The target was an RNA pyrophosphohydrolase, and the binder was a nanobody (VHH), numbered sequentially along its chain.

Target sequence: MIDTDGYRPNVGIIICNKLGQVLWAKRYGQHSWQFPQGGIKSGETPEQAMYRELYEEVGLKADHVKILASTRYWLRYKLPKRLIRWDSPEPICIGQKQRWFLLQLIADDEQITFDACGHPEFDDWRWVTYWYPVRQVVQFKCEVYRKALKEFSTPTFALMKSNSEKKREKRYRRTPNYKKNT

Starting binder sequence: QVQLQESGGGLVQAGESLRLSCAASGGTISKYNTGWFRQAPGKEREFVASINAEDGSTYAMDFVKGRFTISRDNSKNTLYLQMNSLKPEDTAVYYCAALDVFSDKWRPESIEYWGQGTQVTVSS

Modelled complex:
Amino acid sequence: MIDTDGYRPNVGIIICNKLGQVLWAKRYGQHSWQFPQGGIKSGETPEQAMYRELYEEVGLKADHVKILASTRYWLRYKLPKRLIRWDSPEPICIGQKQRWFLLQLIADDEQITFDACGHPEFDDWRWVTYWYPVRQVVQFKCEVYRKALKEFSTPTFALMKSNSEKKREKRYRRTPNYKKNT
Amino acid sequence: QVQLQESGGGLVQAGESLRLSCAASGGTISKYNTGWFRQAPGKEREFVASINAEDGSTYAMDFVKGRFTISRDNSKNTLYLQMNSLKPEDTAVYYCAALDVFSDKWRPESIEYWGQGTQVTVSS
């Protein structure tokens, strides 16, 4: 389902916690890490695709998360020229266009699982600081990540401020609020 | 349309080696994430190993890690699976698969192109 400009529609998912950290996932059997993402199927809205990919990739259902924000416009990135399949039947895909969603995890971290739909897409995950993914993702996705995280920084910061006000007790020294994995 | 043609299967004794080949036509194999699946009798196809199109990095599932090595030769437009120390449980039909470069979903329903399969039989 490639549009007239050569872009395949896709969704990206940023999952945050009350500390303003974001879920960073290791691609199954690979050295690279990324946010969950996936293609929008024919007949799906971006939100429908987001919930389907959320379940397929990280095992989370709609009642495990709260939508904090979504991007208003498509964020586009191009493939490296060497990967463009110019000899394929038209239309030729030159990149992806993504709608991004910011979700708060409101269930326990133990709900995150990679085997919900057969072969896992990821094999590890961790909470990372908010801007860390921009410096770590593959170069041709970096600008899209930066734009999405910039747009989502305001609602994420507001969540952190609210949590900070409720959690003024200093229990924080030794109790990590995060992930699992070995 | 990309067409994938496997070869190199056969009957071998446990502990022996085989090298599978997958020749591609109608497209350039290095522009896809590519890999191997296998299907034992009465079981579903399962992912075995892959090569990433972006950086050429390889992966093999734990049940074959250290024994199977995936590789490709772009000049021959061919993907390989070197299978060493074969065990009877490796007996299966082996399929070459091409996956969209945007996808990392190594599941049968996500595969863009399949080969026809080649039988590997490992006798004890």
């Amino acid at each position: 389902m490639i549009d007239t400009d050569g872009y395949r529609p896709n969704v990206g998912i940023i999952i945050c916690n009350k500390l303003g950290q974001v879920l960073w996932a290791k691609r199954y059997g690979q050295h690279s890490w990324q946010f969950p993402q996936g293609g929008i199927k024919s007949g799906e809205t971006p939100e429908q695709a987001m919930y389907r990919e959320l379940y397929e990739e990280v095992g989370l259902k709609a009642d495990h998360v709260k939508i904090l924000a979504s991007t208003r416009y498509w964020l586009r990135y191009k493939l490296p020229k060497r990967l463009i399949r110019w000899d394929s039947p038209e239309p030729i895909c030159i990149g992806q266009k993504q709608r991004w969603f910011l979700l708060q995890l409101i269930a326990d971290d133990e709900q995150i699982t990679f085997d919900a739909c057969g072969h896992p897409e990821f094999d590890d995950w961790r909470w990372v600081t908010y801007w860390y993914p921009v410096r770590q993702v593959v170069q041709f996705k970096c600008e899209v990540y930066r734009k999405a995280l910039k747009e989502f920084s305001t609602p994420t910061f507001a969540l952190m401020k609210s949590n900070s006000e409720k959690k003024r007790e200093k229990r924080y020294r030794r109790t990590p609020n995060y992930k699992k994995n070995t | 349309q990309v067409q994938l043609q496997e070869s190199g299967g056969g009957l071998v004794q446990a502990g022996e080696s085989l090298r599978l080949s997958c020749a591609a036509s109608g497209g350039t194999i290095s522009k896809y994430n590519t890999g191997w699946f296998r299907q034992a009798p009465g079981k579903e196809r399962e992912f075995v190993a892959s090569i990433n199109a972006e950086d050429g990095s390889t992966y093999a599932m734990d049940f074959v890690k250290g024994r199977f090595t995936i590789s490709r030769d772009n000049s021959k437009n061919t993907l390989y699976l070197q299978m060493n120390s074969l065990k009877p449980e490796d007996t299966a039909v082996y399929y070459c698969a091409a996956l969209d470069v945007f996808s990392d979903k190594w599941r049968p329903e996500s595969i863009e192109y399949w080969g026809q399969g080649t039988q590997v039989t490992v006798s004890s």

The site on the target combined basic residues (Arg8, Arg27, Arg85), nonpolar residues (Leu79, Leu83, Phe140), a loop from Tyr28 to His31, and an acidic region around Glu121. All structures and outcomes were computed, so each verdict reflects a prediction rather than a measured affinity. Each design was compared with the parent sequence, the best obtained up to that point.

## Design 1

For the binder in complex with the target, K105D/R107L was predicted to reduce affinity. In CDR3, Lys105 had formed salt bridges with target Glu53, Glu56 and Glu57, and Arg107 with target Glu121. All were lost, although Leu107 still packed against target His119. Asp105 placed a negative charge near target Glu121, probably a poor match for this acidic region.

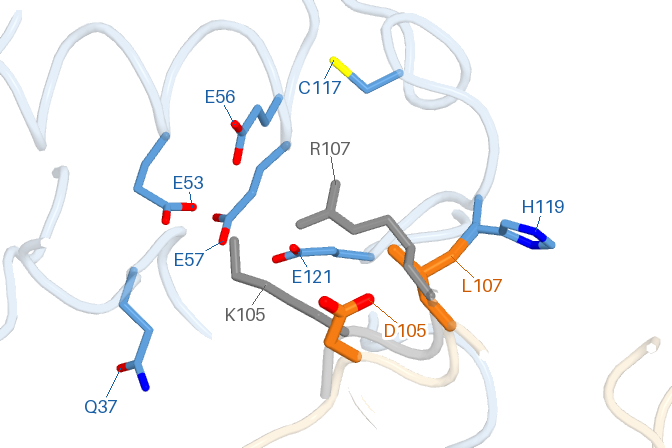
K105D/R107L is shown near target Glu53, Glu56, Glu57, His119 and Glu121, with old side chains gray, new ones orange and target residues blue. Throughout, dashed lines are the polar contacts of just the one model drawn; only those that persist from model to model count as bonds in the text.

## Design 2

Y59R/K105M seemed unfavorable to predicted binding. Tyr59 in CDR2 had rested on target Tyr28 and Gly29, whereas Arg59 brought a like charge close to target Arg27. Met105 kept the backbone hydrogen bond to target Glu121 but could not form salt bridges. Binder Asp100 also lost its pairing with target Arg85, so several electrostatic costs may have combined.

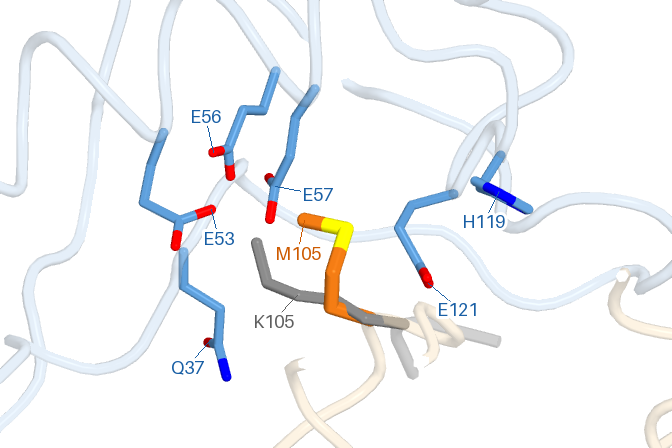
K105M is shown with target Glu53, Glu56, Glu57 and Glu121.

## Design 3

With Y32R/Y59F, computed binding came out far weaker than for the parent sequence, and no reliable pose emerged. Tyr32 in CDR1 had packed against and hydrogen-bonded to target Arg85, which might repel an incoming arginine. Phe59 lacked only the tyrosine hydroxyl, but its contribution could not be separated.

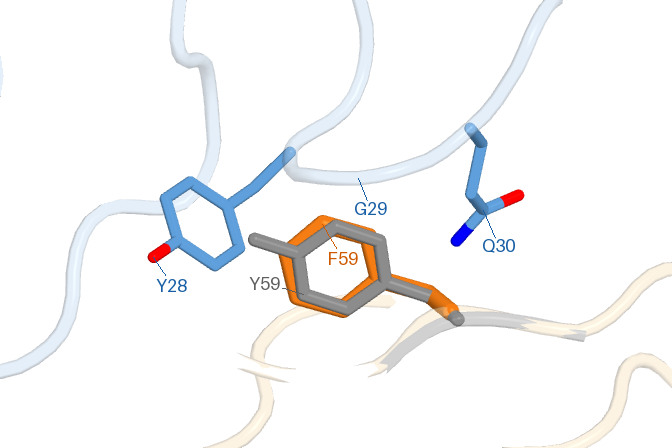
Y59F is overlaid on the earlier pose beside target Tyr28, Gly29 and Gln30.

## Design 4

In this model, F102Q/R107G left the binder about as good at binding the target. Phe102 in CDR3 had contacted target Tyr77, Leu79, Cys93, Gly95 and Gln96. Gln102 gave up Tyr77 and Cys93 but hydrogen-bonded to Gln96, perhaps in compensation. Gly107 only grazed target His119 and lacked the salt bridge, suggesting that Arg107 was dispensable. The parent sequence was retained.

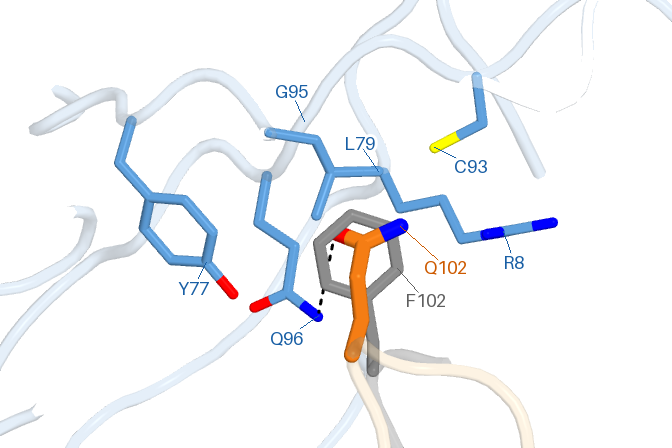
F102Q is shown among target Tyr77, Leu79, Cys93, Gly95 and Gln96.

## Design 5

The predicted result of W106D/R107H was a large loss of binding, with no dependable model of the complex. Binder Trp106 had only brushed target His119, so its contacts did not explain the result. Replacing it may have disturbed the shape of CDR3, or the more negative loop may have suited the target's glutamates poorly.

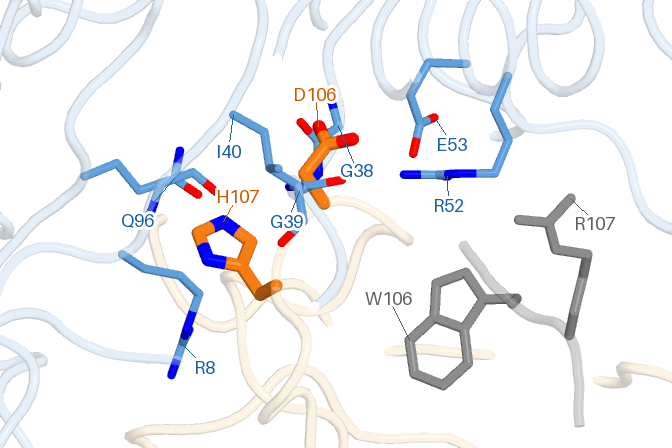
W106D/R107H is overlaid on the earlier pose, with target Arg8, Arg52, Glu53 and Gln96 drawn.

## Design 6

Y32F/E54Y was computed as likely to bind more tightly and became the parent sequence. Phe32 lost the hydrogen bond to target Arg85 but kept the packing. In CDR2, Tyr54 gave up the glutamate's salt bridge with target Arg27, while retaining contact with target Phe140 and the backbone hydrogen bond to target Arg82. It also reached target Pro80, Leu83 and Val138, and covering this nonpolar patch plausibly outweighed the lost polar bonds.

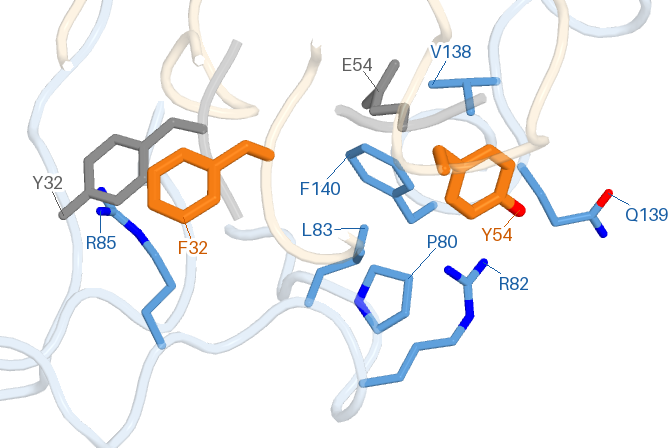
Y32F/E54Y is shown with target Pro80, Leu83, Arg85, Val138 and Phe140.

## Design 7

The A53Q/Y54R variant was predicted to have sharply reduced affinity and could not be placed reliably on the target. Binder Ala53 and Tyr54 had both made backbone hydrogen bonds to target Arg82. Glutamine may have crowded this close approach, while arginine would have brought charge to a nonpolar patch beside that basic residue.

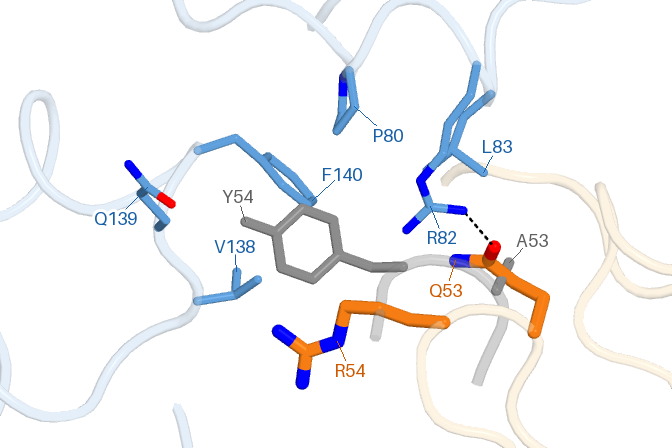
A53Q/Y54R is shown with target Pro80, Arg82, Leu83, Val138 and Phe140.

## Design 8

When placed in the parent sequence, S50F/A53V seemed to hinder modelled binding. The larger CDR2 side chains found contacts, Phe50 with target Gln30 and Val53 with target Leu83. However, position 53 lost its backbone hydrogen bond to target Arg82, and binder Tyr54 no longer packed against target Pro80 or Val138. The added bulk may have displaced the loop.

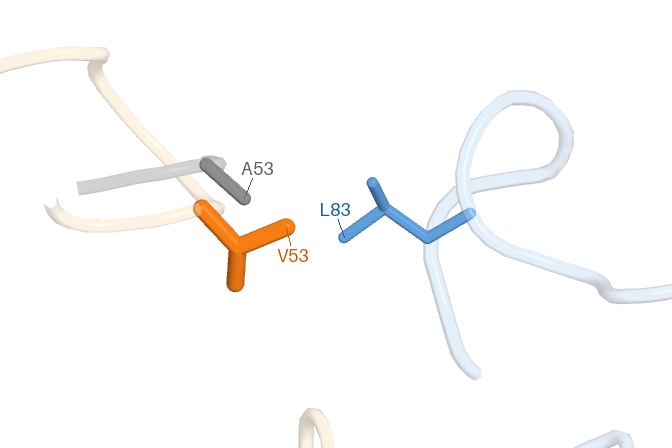
A53V is shown beside target Leu83.

## Design 9

With S30W/K31G, predicted binding was weaker than for the parent sequence. Lys31 in CDR1 had packed against target Leu83 and Arg85 and hydrogen-bonded to the backbone of target Ile84. Glycine preserved little of this, and Trp30, like the serine before it, made only glancing contact. The salt bridge between binder Asp100 and target Arg85 also disappeared, and a new backbone hydrogen bond from binder Thr28 to target Asp87 apparently did not compensate.

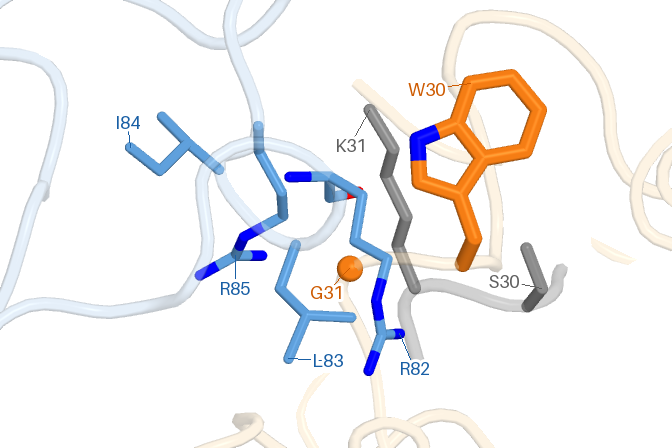
S30W/K31G is shown along target Arg82, Leu83, Ile84 and Arg85.

## Design 10

In the model, F32W/A53M left the binder much worse at binding the target. Trp32 still packed against target Arg85. Met53 took up contact with target Leu83, which binder Lys31 lost, and no longer made the backbone hydrogen bond to target Arg82. Crowding was plausible, although these modest shifts did not account for the size of the loss.

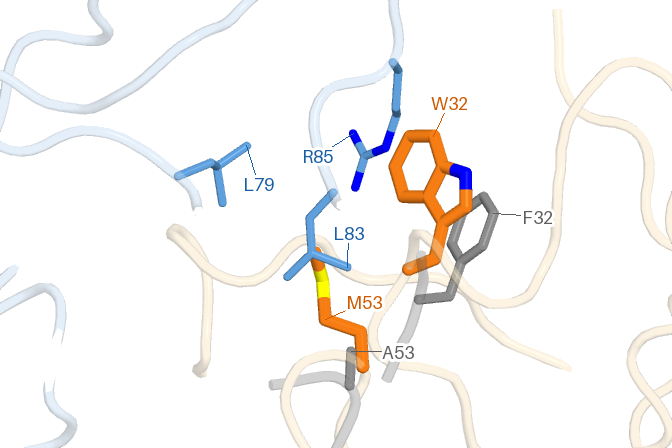
F32W/A53M is shown with target Leu79, Leu83 and Arg85.

## Design 11

The binding prediction for Y54L/D104N was essentially no change, and the parent sequence stood. Leu54 kept target Val138 and Phe140 but not Pro80 or Leu83. In CDR3, Asn104 lost the aspartate's salt bridge with target Arg27, but replaced a like-charge approach to target Glu121 with a hydrogen bond to its backbone. These effects may have balanced.

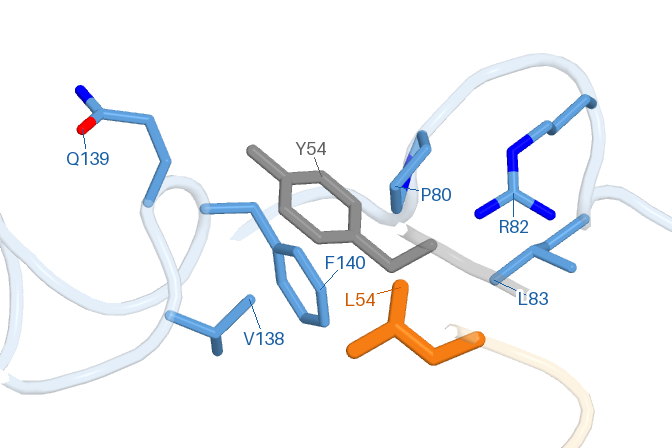
Y54L is shown with target Pro80, Leu83, Val138 and Phe140.

## Design 12

K31D/V101L was computed as likely to bind far more loosely, and its pose remained uncertain. Aspartate would be too short to reproduce the packing of binder Lys31 and could not donate its hydrogen bond to the backbone of target Ile84. Leucine might also have fitted poorly where Val101 in CDR3 met target Leu79.

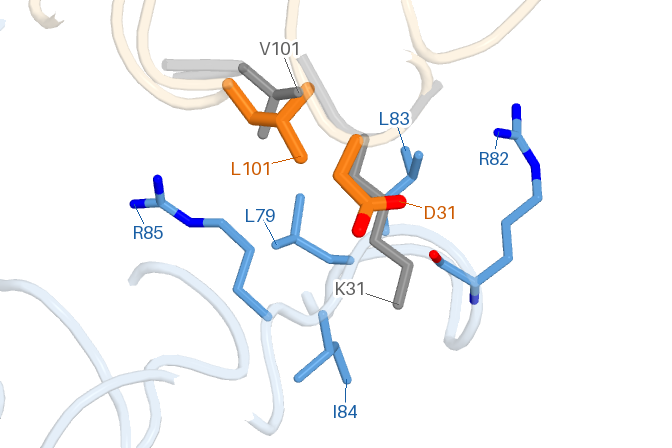
K31D/V101L is shown with target Leu79, Leu83, Ile84 and Arg85.

## Design 13

In the modelled complex, Y54N/E112D reduced affinity. Asn54 added a hydrogen bond to target Arg82 but left target Pro80, Val138 and Phe140 uncovered. In CDR3, Asp112 lost the glutamate's salt bridge with target Arg85, presumably because it was shorter. Either loss could have contributed.

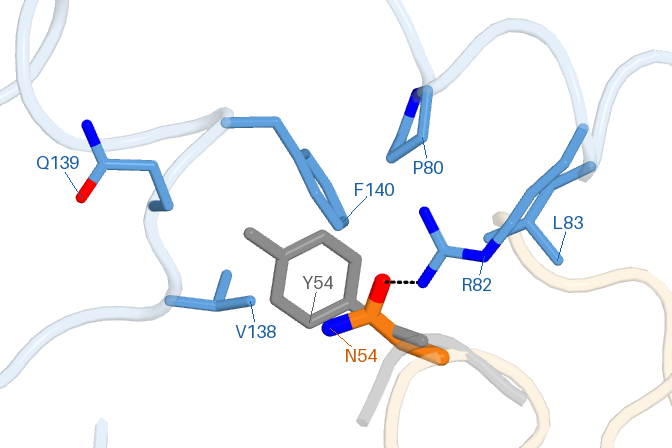
Y54N is shown with target Pro80, Arg82, Leu83, Val138 and Phe140.

## Design 14

Y59I/E112D appeared detrimental to predicted binding. Binder Tyr59 had spanned target Gly29, Gln30 and His31, whereas Ile59 touched only Gln30, suggesting that a flat ring covered this loop better. Binder Asp112 again made no stable contact with the target.

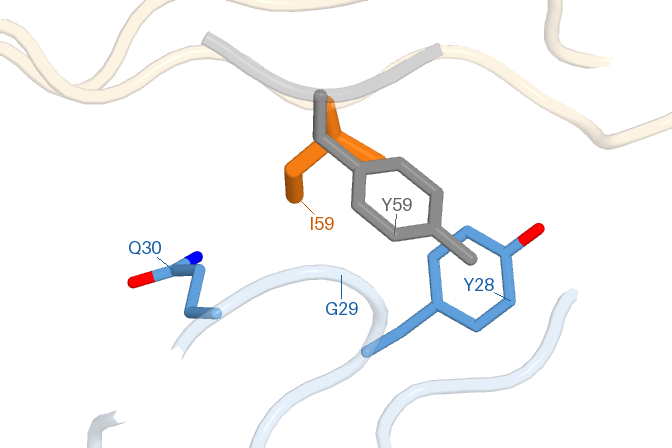
Y59I is shown beside target Tyr28, Gly29 and Gln30, with the old binder overlaid on the new pose.

## Design 15

With D100N/F102L, computed binding came out stronger, and this variant became the parent sequence. Leu102 kept the phenylalanine's contacts with target Tyr77, Leu79, Gly95 and Gln96, exchanging Cys93 for Arg8. Asn100 lost the salt bridges with target Arg8 and Arg85. Leucine may have fitted more comfortably, but the contacts did not clearly explain the gain.

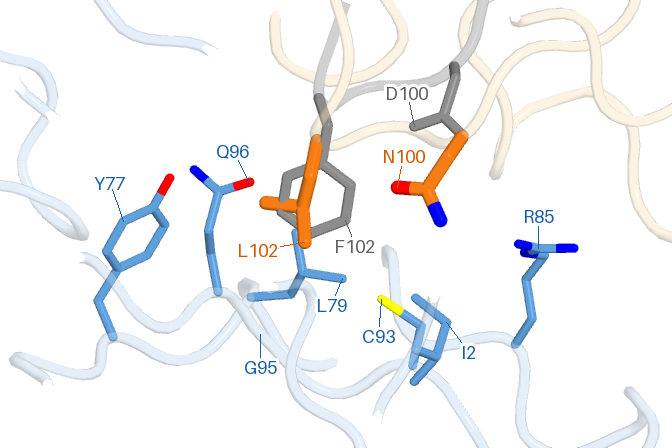
D100N/F102L is shown with target Tyr77, Leu79, Arg85, Cys93, Gly95 and Gln96.

## Design 16

In this model, Y59F/E112Q made the binder much poorer at binding the target. Phe59 still packed against target Tyr28 and Gly29 and added Gln30, but Gln112 lost the salt bridge with target Arg85. With binder position 100 already neutral, Arg85 was left without an acidic partner, which may explain the severity.

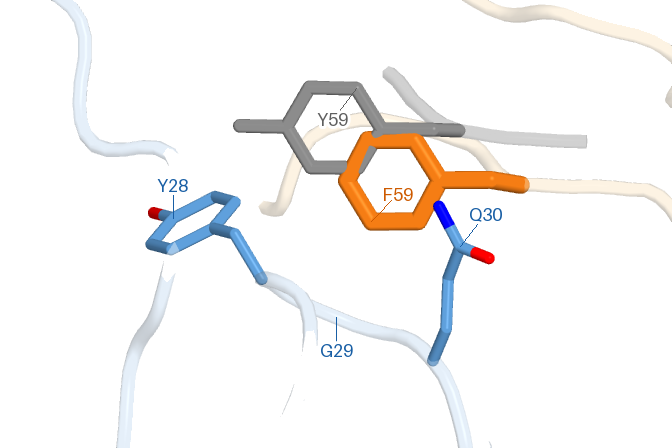
Y59F is shown against target Tyr28, Gly29 and Gln30.

## Design 17

The prediction for N100D/R107S was a gain in binding, and both changes were kept. Restored Asp100 again paired with target Arg8 and Arg85. Ser107 packed against target His119, where arginine had most recently paired with target Glu56. Binder Phe47 and Ser50 gained contacts with the target loop around Gly29, while binder Lys105 lost its salt bridges with target Glu53 and Glu57. The recovered charge pairs probably helped, although neither change was tested alone.

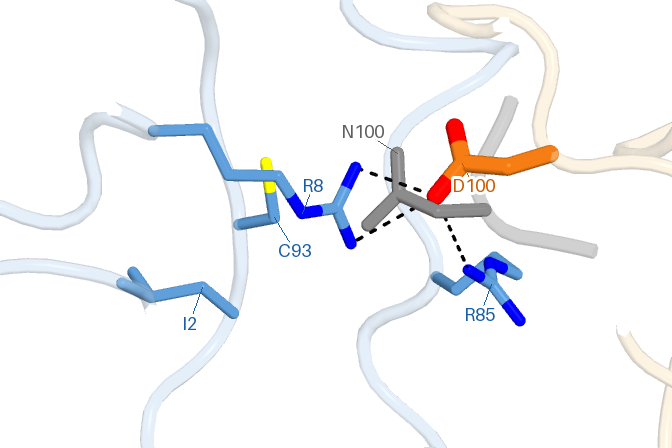
N100D is shown with target Ile2, Arg8, Arg85 and Cys93.

## Final design and site preferences

Design 17 was the best overall, carrying Y32F/E54Y/F102L/R107S relative to the start. It was predicted to bind far better than the starting binder, with a confidently modelled interface.

Final binder sequence: QVQLQESGGGLVQAGESLRLSCAASGGTISKFNTGWFRQAPGKEREFVASINAYDGSTYAMDFVKGRFTISRDNSKNTLYLQMNSLKPEDTAVYYCAALDVLSDKWSPESIEYWGQGTQVTVSS

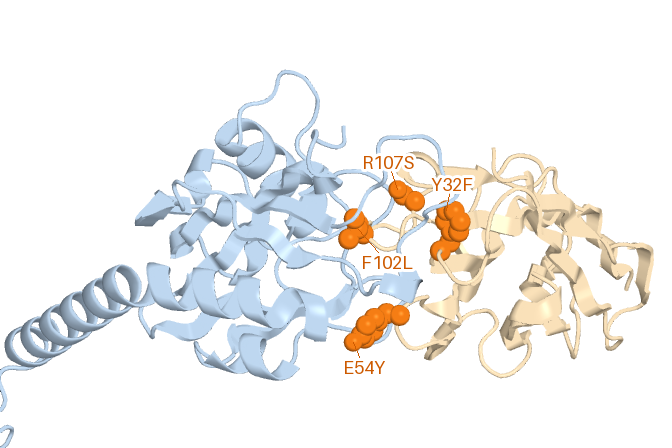
The final complex is shown with the target pale blue, the binder pale orange and side chains differing from the start as orange spheres.

Because changes were made in pairs, individual preferences remained inferences. The predictions favored nonpolar packing at binder position 54, with tyrosine covering target Pro80, Leu83, Val138 and Phe140, and at position 102, with leucine against target Tyr77 and Leu79. They favored acidic partners for target Arg85, supplied by binder Asp100 and the long side chain of Glu112. Binder Lys31 and Phe32 packed against the same arginine, and binder Tyr59 covered the target loop around Gln30. Binder Asp104 paired with target Arg27 and Lys141, although asparagine was tolerated in an earlier design, and position 107 accepted small side chains.

The predictions disfavored designs that enlarged binder Ala53, placed arginine at 32, 54 or 59, or shortened or neutralized Glu112. They also favored keeping Lys31, Trp106 and Lys105, although the last retained only packing against target Glu121 in the final model.